# Side-chain substitutions in a minibinder against a Bacteroidota acyltransferase

Target acyltransferase: MSIQQNLHLTCAHSIIIGKHTAIAANVTITDIHHPYIDIDIAIEKQDIEVGRVQIGEDSKIYNNVVILPNVIIGKHVTIGANSVVTKNIPDYCVAVGIPACIVKRYCFETQSWRKTDAQGNFID

Starting minibinder: SGLTLILERIEGGKKLRLILRWEIKKEDLEKSKPEREAERAKHVKVIKDNFEVDLAKTTAKEEINKDGNPIVTIIFPLLRKNQ

The two are predicted to dock like this:
Amino acid sequence: MSIQQNLHLTCAHSIIIGKHTAIAANVTITDIHHPYIDIDIAIEKQDIEVGRVQIGEDSKIYNNVVILPNVIIGKHVTIGANSVVTKNIPDYCVAVGIPACIVKRYCFETQSWRKTDAQGNFID
Amino acid sequence: SGLTLILERIEGGKKLRLILRWEIKKEDLEKSKPEREAERAKHVKVIKDNFEVDLAKTTAKEEINKDGNPIVTIIFPLLRKNQ
């Protein structure tokens, strides 16, 4: 496990970082957010909502990535620099962007990395 | 061998703790004692460099899993509520 500088963690319940995972500089991980749903209450005064975060083993989280609540990142996942991860990322995926989308996934049937759509379905 | 890091709030959110869980694989048991101690110290340094830990209240235990591999668990109470 390696952690570079300026890791920012906001934890109200639980954040788990799996073994052999490498976290680059300036990564943010949070398991809380303020709801916005009640238009009669100032956002900062609405009760926080909590969603656990887990990062699986042998993953690489590149520079300036933001990981939001209720996100499970799987085993051997690469998250590209400057991405915002809002949804779960399955095992053996490469995901990039704002919001992060899957762009490659390892296919065990062909024993190769293949291009995917944003949901991780093979397209090549 | 591998290190899992767990950050969690306990006691209704009043306390924050960091759990280092280290399963020692067979190949690492074959290393000399100084090498294993250096690896452990490296993991603890990552924790100390990134978190304000209460060393006086830090606890550790070692147990054996069903495969015969030791598991070292170190619990670091944190001094800051929001880190």
């Amino acid at each position: 496990m390696s952690i570079q500088q300026n890791l920012h963690l906001t934890c109200a319940h639980s954040i788990i970082i799996g073994k052999h995972t490498a976290i680059a500089a300036n990564v943010t991980i949070t398991d809380i957010h303020h709801p916005y749903i009640d238009i009669d209450i100032a956002i900062e005064k609405q009760d926080i909502e909590v969603g656990r975060v887990q990062i699986g083993e042998d993953s690489k989280i590149y520079n300036n990535v933001v990981i939001l609540p209720n996100v499970i990142i799987g085993k051997h996942v690469t998250i590209g620099a400057n991405s915002v991860v809002t949804k779960n990322i399955p095992d053996y995926c490469v995901a990039v962007g704002i919001p992060a989308c899957i762009v490659k996934r390892y296919c065990f049937e062909t024993q190769s990395w293949r291009k995917t759509d944003a949901q991780g379905n093979f397209i090549d | 061998s591998g290190l899992t890091l767990i950050l969690e709030r306990i006691e209704g959110g009043k306390k924050l703790r960091l759990i280092l869980r280290w399963e020692i694989k067979k190949e690492d048991l074959e290393k000399s004692k100084p090498e294993r101690e250096a690896e452990r110290a490296k993991h603890v340094k990552v924790i100390k460099d990134n978190f304000e830990v209460d060393l006086a209240k830090t606890t550790a235990k070692e147990e054996i899993n069903k495969d015969g591999n030791p598991i070292v668990t170190i619990i670091f109470p944190l001094l800051r509520k929001n880190q």

All structures and binding outcomes here were computed, not measured.

## The first two strands and the opening loop

Logged leucine 5 to alanine with asparagine 50 to tyrosine. Predicted affinity for the target: much worse. Binder Leu5 had packed against target Met1 and Ile17, and binder Asn50 against target Ile3. No reliable pose emerged, and lost nonpolar surface could not be separated from added bulk as the cause.

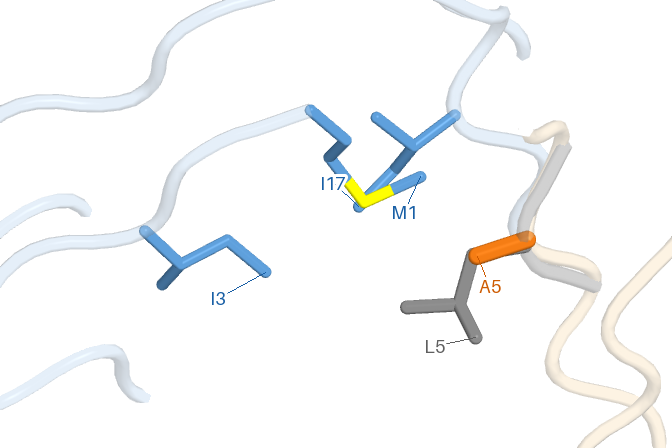
Leucine 5 to alanine near target Met1, Ile3 and Ile17, with the old side chain gray, the new orange and the target's residues blue. Dashes in these pictures mark polar contacts in a single prediction; only those that persist from model to model count as bonds in the text.

Isoleucine 6 to leucine with leucine 7 to glycine was a large predicted loss for binding. Binder Ile6 had rested on target Ile16, while Leu7 had covered target Leu9 and Cys11 and paired backbones with Ile15. The model found no convincing complex. Glycine may have loosened the strand, though neither substitution was tested alone.

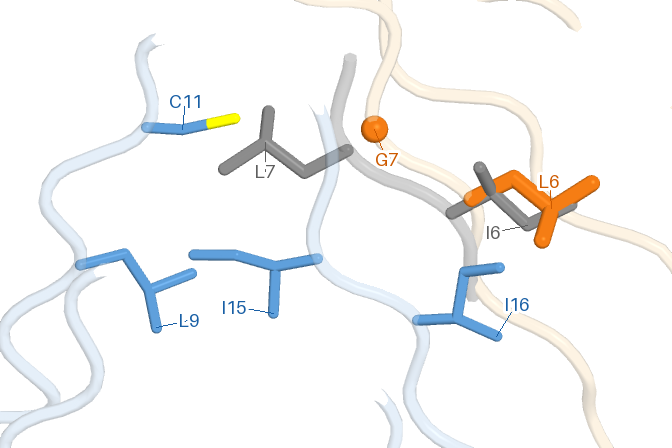
Isoleucine 6 to leucine and leucine 7 to glycine, laid onto the earlier pose, with target Leu9, Cys11, Ile15 and Ile16.

With leucine 16 changed to phenylalanine, the binder was expected to bind far less strongly. Leu16, on its second strand, had lain against target Cys11. The placement became uncertain, perhaps because the ring fitted poorly in leucine's space.

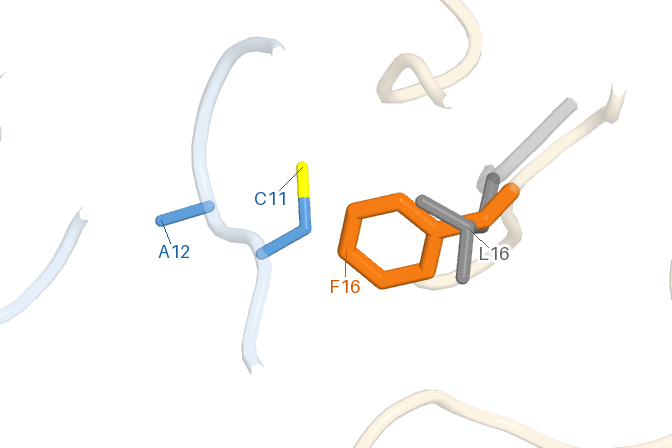
Leucine 16 to phenylalanine beside target Cys11 and Ala12.

Logged leucine 5 to methionine. Predicted affinity: improved. The flexible side chain kept target Met1 and traded packing on Ile17 for Ile3, with the backbone bond to Ile17 intact. Binder His43 and Asn50 gained contacts, while binder Leu3 lost its hold on target Met1 and Lys19. This design became the incumbent.

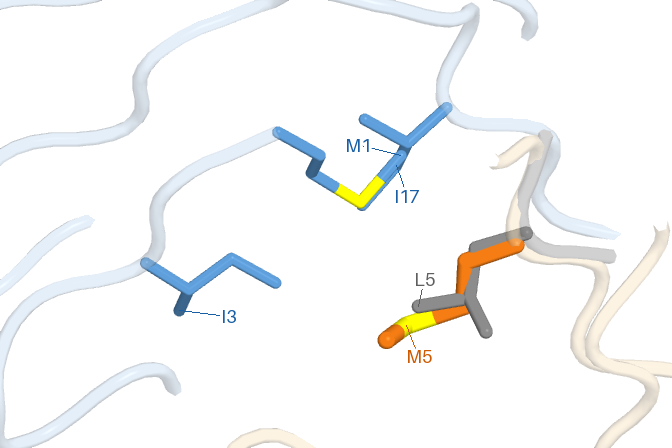
Leucine 5 to methionine among target Met1, Ile3 and Ile17.

Leucine 3 to proline was a predicted gain for binding and was carried forward. Both residues only grazed the target. Neighbouring binder Gly2 gained a hydrogen bond to target His20, although the binder lost some packing on target Ile3. Proline may have helped by stiffening the loop.

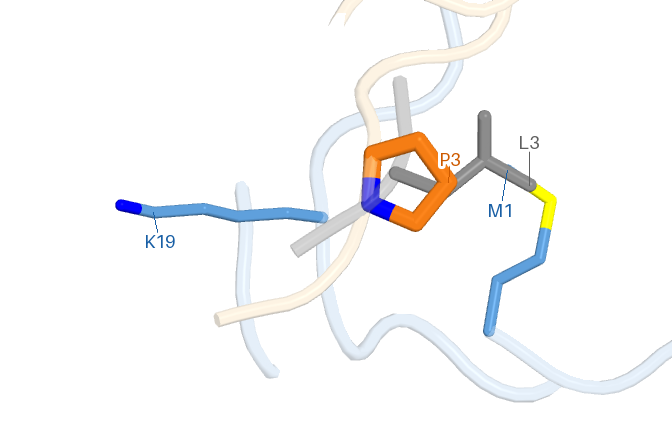
Leucine 3 to proline near target Met1 and Lys19.

With glutamate 8 changed to aspartate and leucine 20 to arginine, the binder was expected to bind much more weakly. Binder Glu8 had leaned on target Ser14, whereas Leu20 had no lasting contact. No dependable pose remained. A new charge could have disturbed the binder's fold, but the shorter acid was also a possible cause.

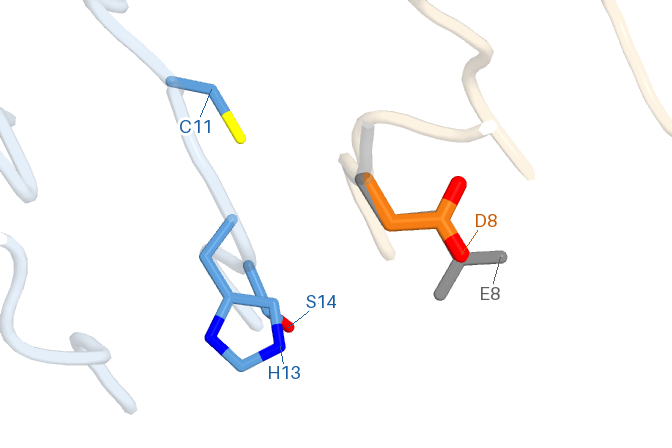
Glutamate 8 to aspartate with target Cys11, His13 and Ser14.

## The helix and outlying positions

Logged glutamate 23 to aspartate. Predicted affinity: maintained. Neither acid in this binder loop engaged the target steadily, and the incumbent stood.

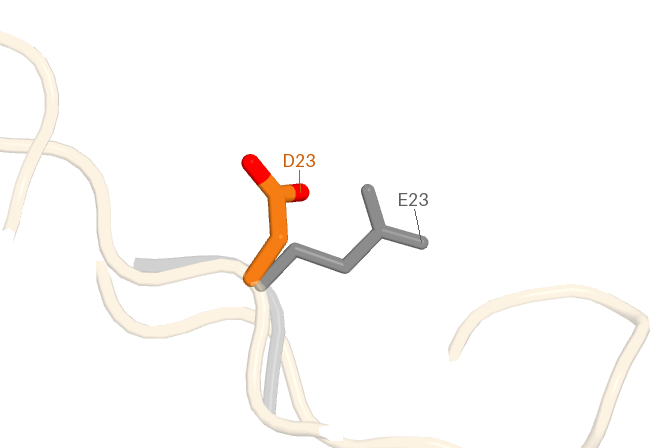
Glutamate 23 to aspartate, with no target residue near enough to draw.

Isoleucine 71 to valine was binding-neutral in the prediction and was not kept. This position on the binder's fourth strand made no regular target contact with either side chain.

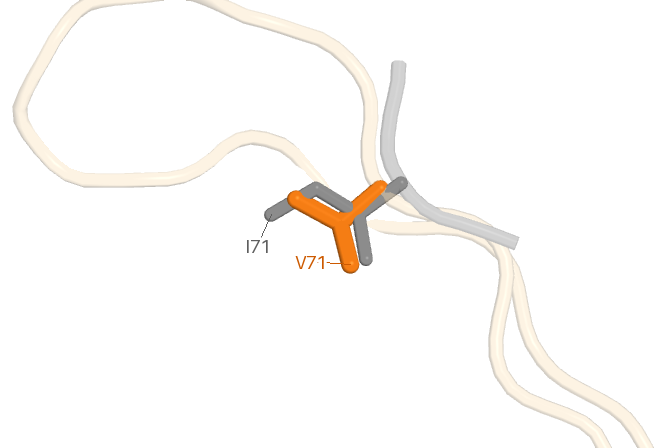
Isoleucine 71 to valine, with no target residue in drawing range.

With glutamate 39 changed to aspartate and valine 46 to isoleucine, the binder was expected to bind more strongly. Both sat on its first helix. Position 39 stayed clear of the target, position 46 still packed on target Ile3, and the Gly2 bond to target His20 disappeared. The larger isoleucine may have fitted more snugly, but the contacts did not explain the gain. Both substitutions entered the incumbent.

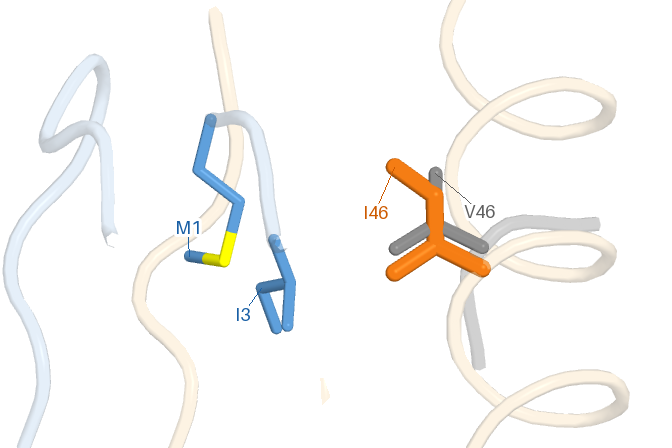
Valine 46 to isoleucine beside target Met1 and Ile3.

Logged lysine 33 to arginine. Predicted affinity: essentially unchanged. This helix position kept its charge and still had no sustained target contact, so lysine stayed.

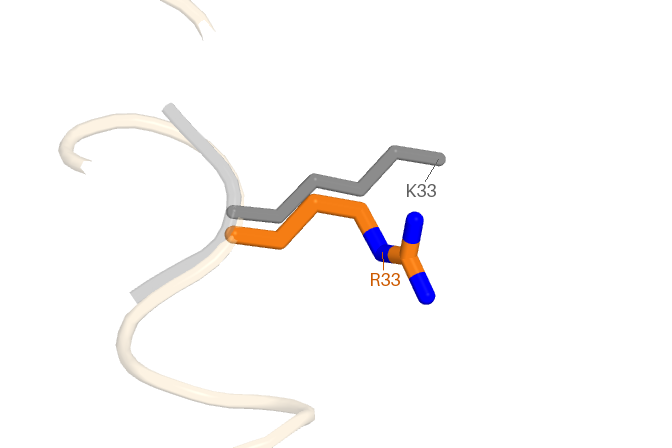
Lysine 33 to arginine, with no target residue close enough to show.

## Around target Cys11 and the ends of the paired strand

Arginine 9 to glutamate with leucine 16 to phenylalanine was a heavy predicted loss for binding. Glutamate kept the backbone pairing with target His13 but could not donate arginine's hydrogen bond to the Cys11 backbone. Binder Phe16 touched target Cys11 and Ala12, while the first strand lost packing on target Ser14 and Ile15. Phe16 had already fared badly alone, so the cost of Glu9 remained unclear.

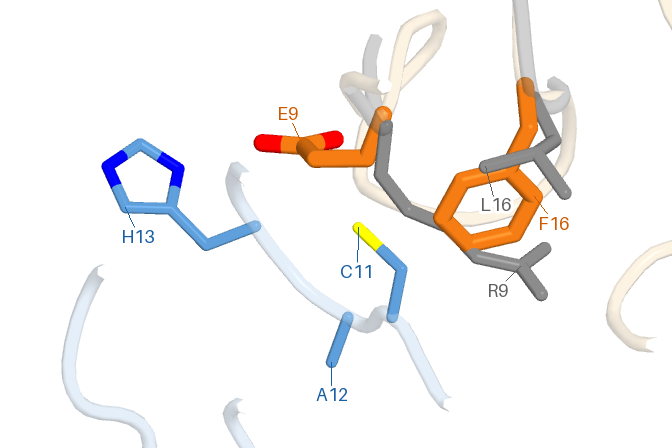
Arginine 9 to glutamate and leucine 16 to phenylalanine with target Cys11, Ala12 and His13.

With glutamate 23 changed to aspartate and histidine 43 to glycine, the binder was expected to bind far more strongly. Binder Asp23 now formed a salt bridge with target Lys19. Gly43 gave up histidine's hydrogen bond to the target Met1 backbone, but binder Asp39 made one instead. Binder Pro3 took over packing on Met1 from Met5, and Gly2 paired with target His20, though binder Leu7 lost some packing.

Asp23 alone had been neutral in an earlier background, so removing the histidine may have let the partners settle differently. Glycine was never tested alone. The pair became part of the incumbent.

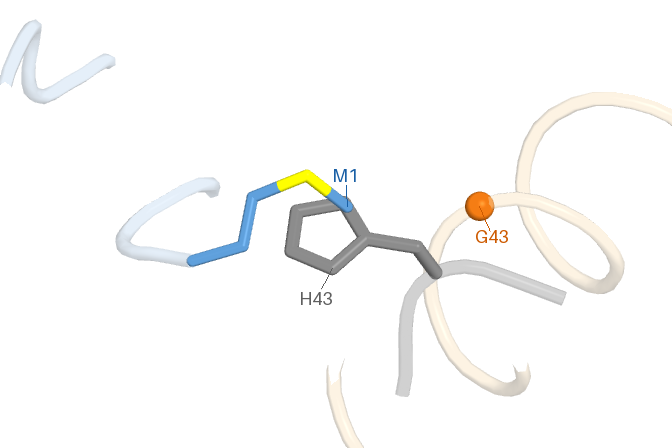
Histidine 43 to glycine near target Met1, with the old binder laid onto the new pose.

Logged threonine 4 to isoleucine with methionine 5 to leucine. Predicted affinity: maintained. Binder Ile4 packed on target Ile16, which threonine had only brushed, and Leu5 reached target Met1 as well as Ile17. The extra nonpolar contact brought no clear benefit, and neither substitution was kept.

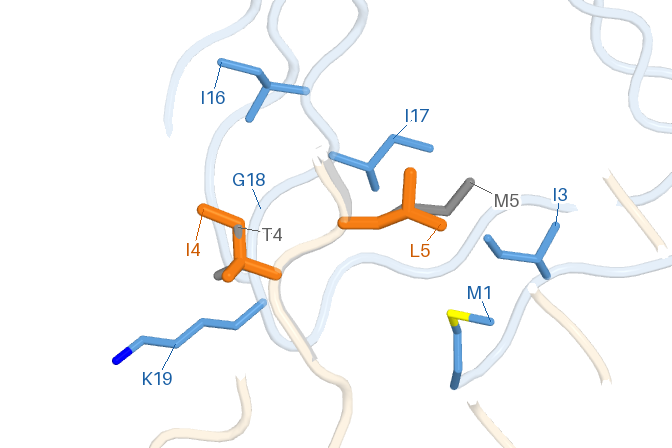
Threonine 4 to isoleucine and methionine 5 to leucine with target Met1, Ile3 and Ile16 through Lys19.

Methionine 5 to phenylalanine with aspartate 39 to leucine was predicted to be binding-neutral. The ring added packing on target Met1, but Leu39 could not replace aspartate's hydrogen bond to that residue. Binder Lys42 also let go of Met1, and Gly2 of target His20. Gains and losses may have cancelled, and the incumbent held.

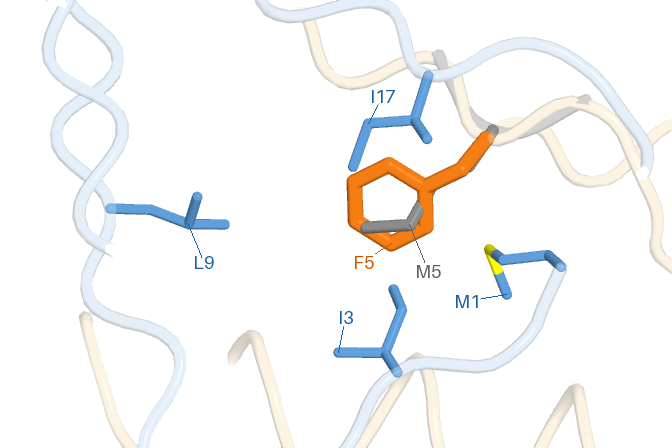
Methionine 5 to phenylalanine among target Met1, Ile3, Leu9 and Ile17.

With isoleucine 46 changed to aspartate, the binder was expected to bind far less strongly. Ile46 had packed against target Ile3 and Leu7, whereas aspartate scarcely reached the target. The binder's bonds from Gly2, Asp23 and Asp39 also vanished. A short, charged side chain probably suited this oily patch poorly, and it was dropped.

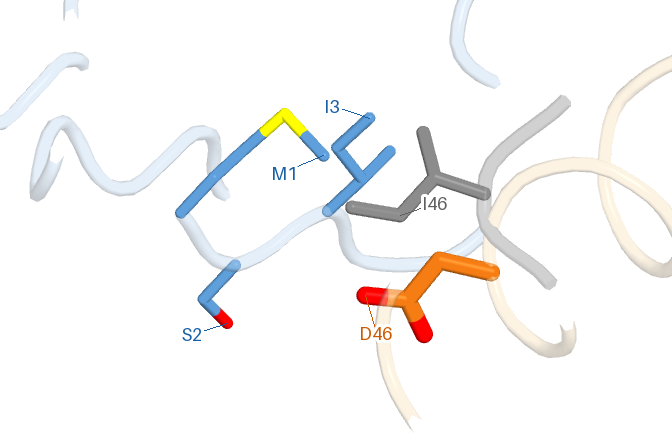
Isoleucine 46 to aspartate near target Met1, Ser2 and Ile3, with the old binder laid onto the new pose.

Logged leucine 16 to alanine. Predicted affinity: sharply worsened. Binder Leu16 had only skimmed target Cys11 in the incumbent, yet shortening it also cost the distant links to target Lys19 and His20. Since phenylalanine had also done poorly, leucine's size may have supported the binder's own shape. Alanine was not kept.

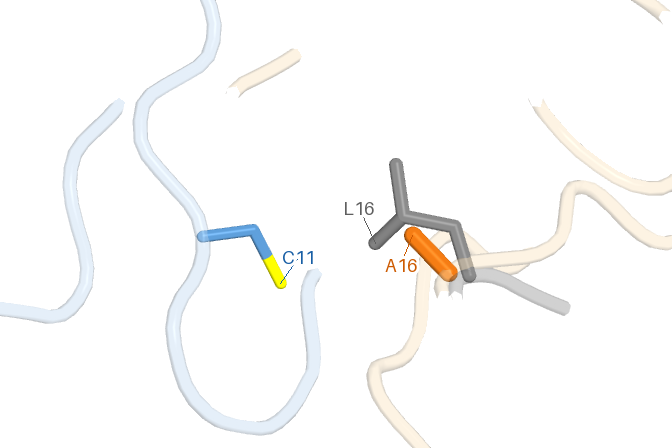
Leucine 16 to alanine beside target Cys11.

## The whole interface

The best design carried Pro3, Met5, Asp23, Asp39, Gly43 and Ile46. Its modelled interface was confident, and its predicted binding was far better than the starting design's.

Final minibinder: SGPTMILERIEGGKKLRLILRWDIKKEDLEKSKPEREADRAKGVKIIKDNFEVDLAKTTAKEEINKDGNPIVTIIFPLLRKNQ

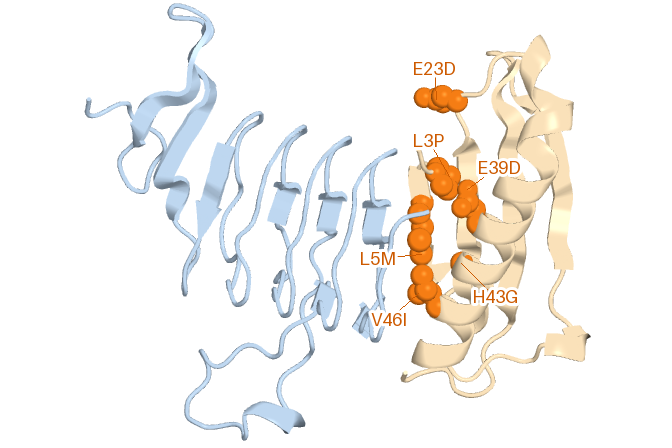
The final complex, with the target pale blue, the binder pale orange and side chains differing from the start as orange spheres.

The predictions favored a binder strand pairing its backbone at positions 5, 7 and 9 with target Ile17, Ile15 and His13, extended by Gly2 against target His20 and followed there by Pro3. Position 5 suited a sizeable nonpolar side chain: methionine was kept, though leucine and phenylalanine held level in later paired substitutions. Binder Ile6 and Leu7 supplied nonpolar packing on target Ile16 and Cys11, and Arg9 donated a hydrogen bond to the Cys11 backbone.

On the helix, the models favored a branched nonpolar residue at 46 against target Ile3 and Leu7. Around it, binder Asp39, Lys42 and Asn50 bonded to the target's N-terminal backbone. Gly43 was favored together with Asp23, which faced target Lys19.

The clearest things to avoid were aspartate at binder position 46 and either alanine or phenylalanine in place of Leu16. Designs that stripped the side chains at 5 or 7, reversed the charge at 9 or put a charge at 20 were also predicted to bind much worse, though each carried a second substitution.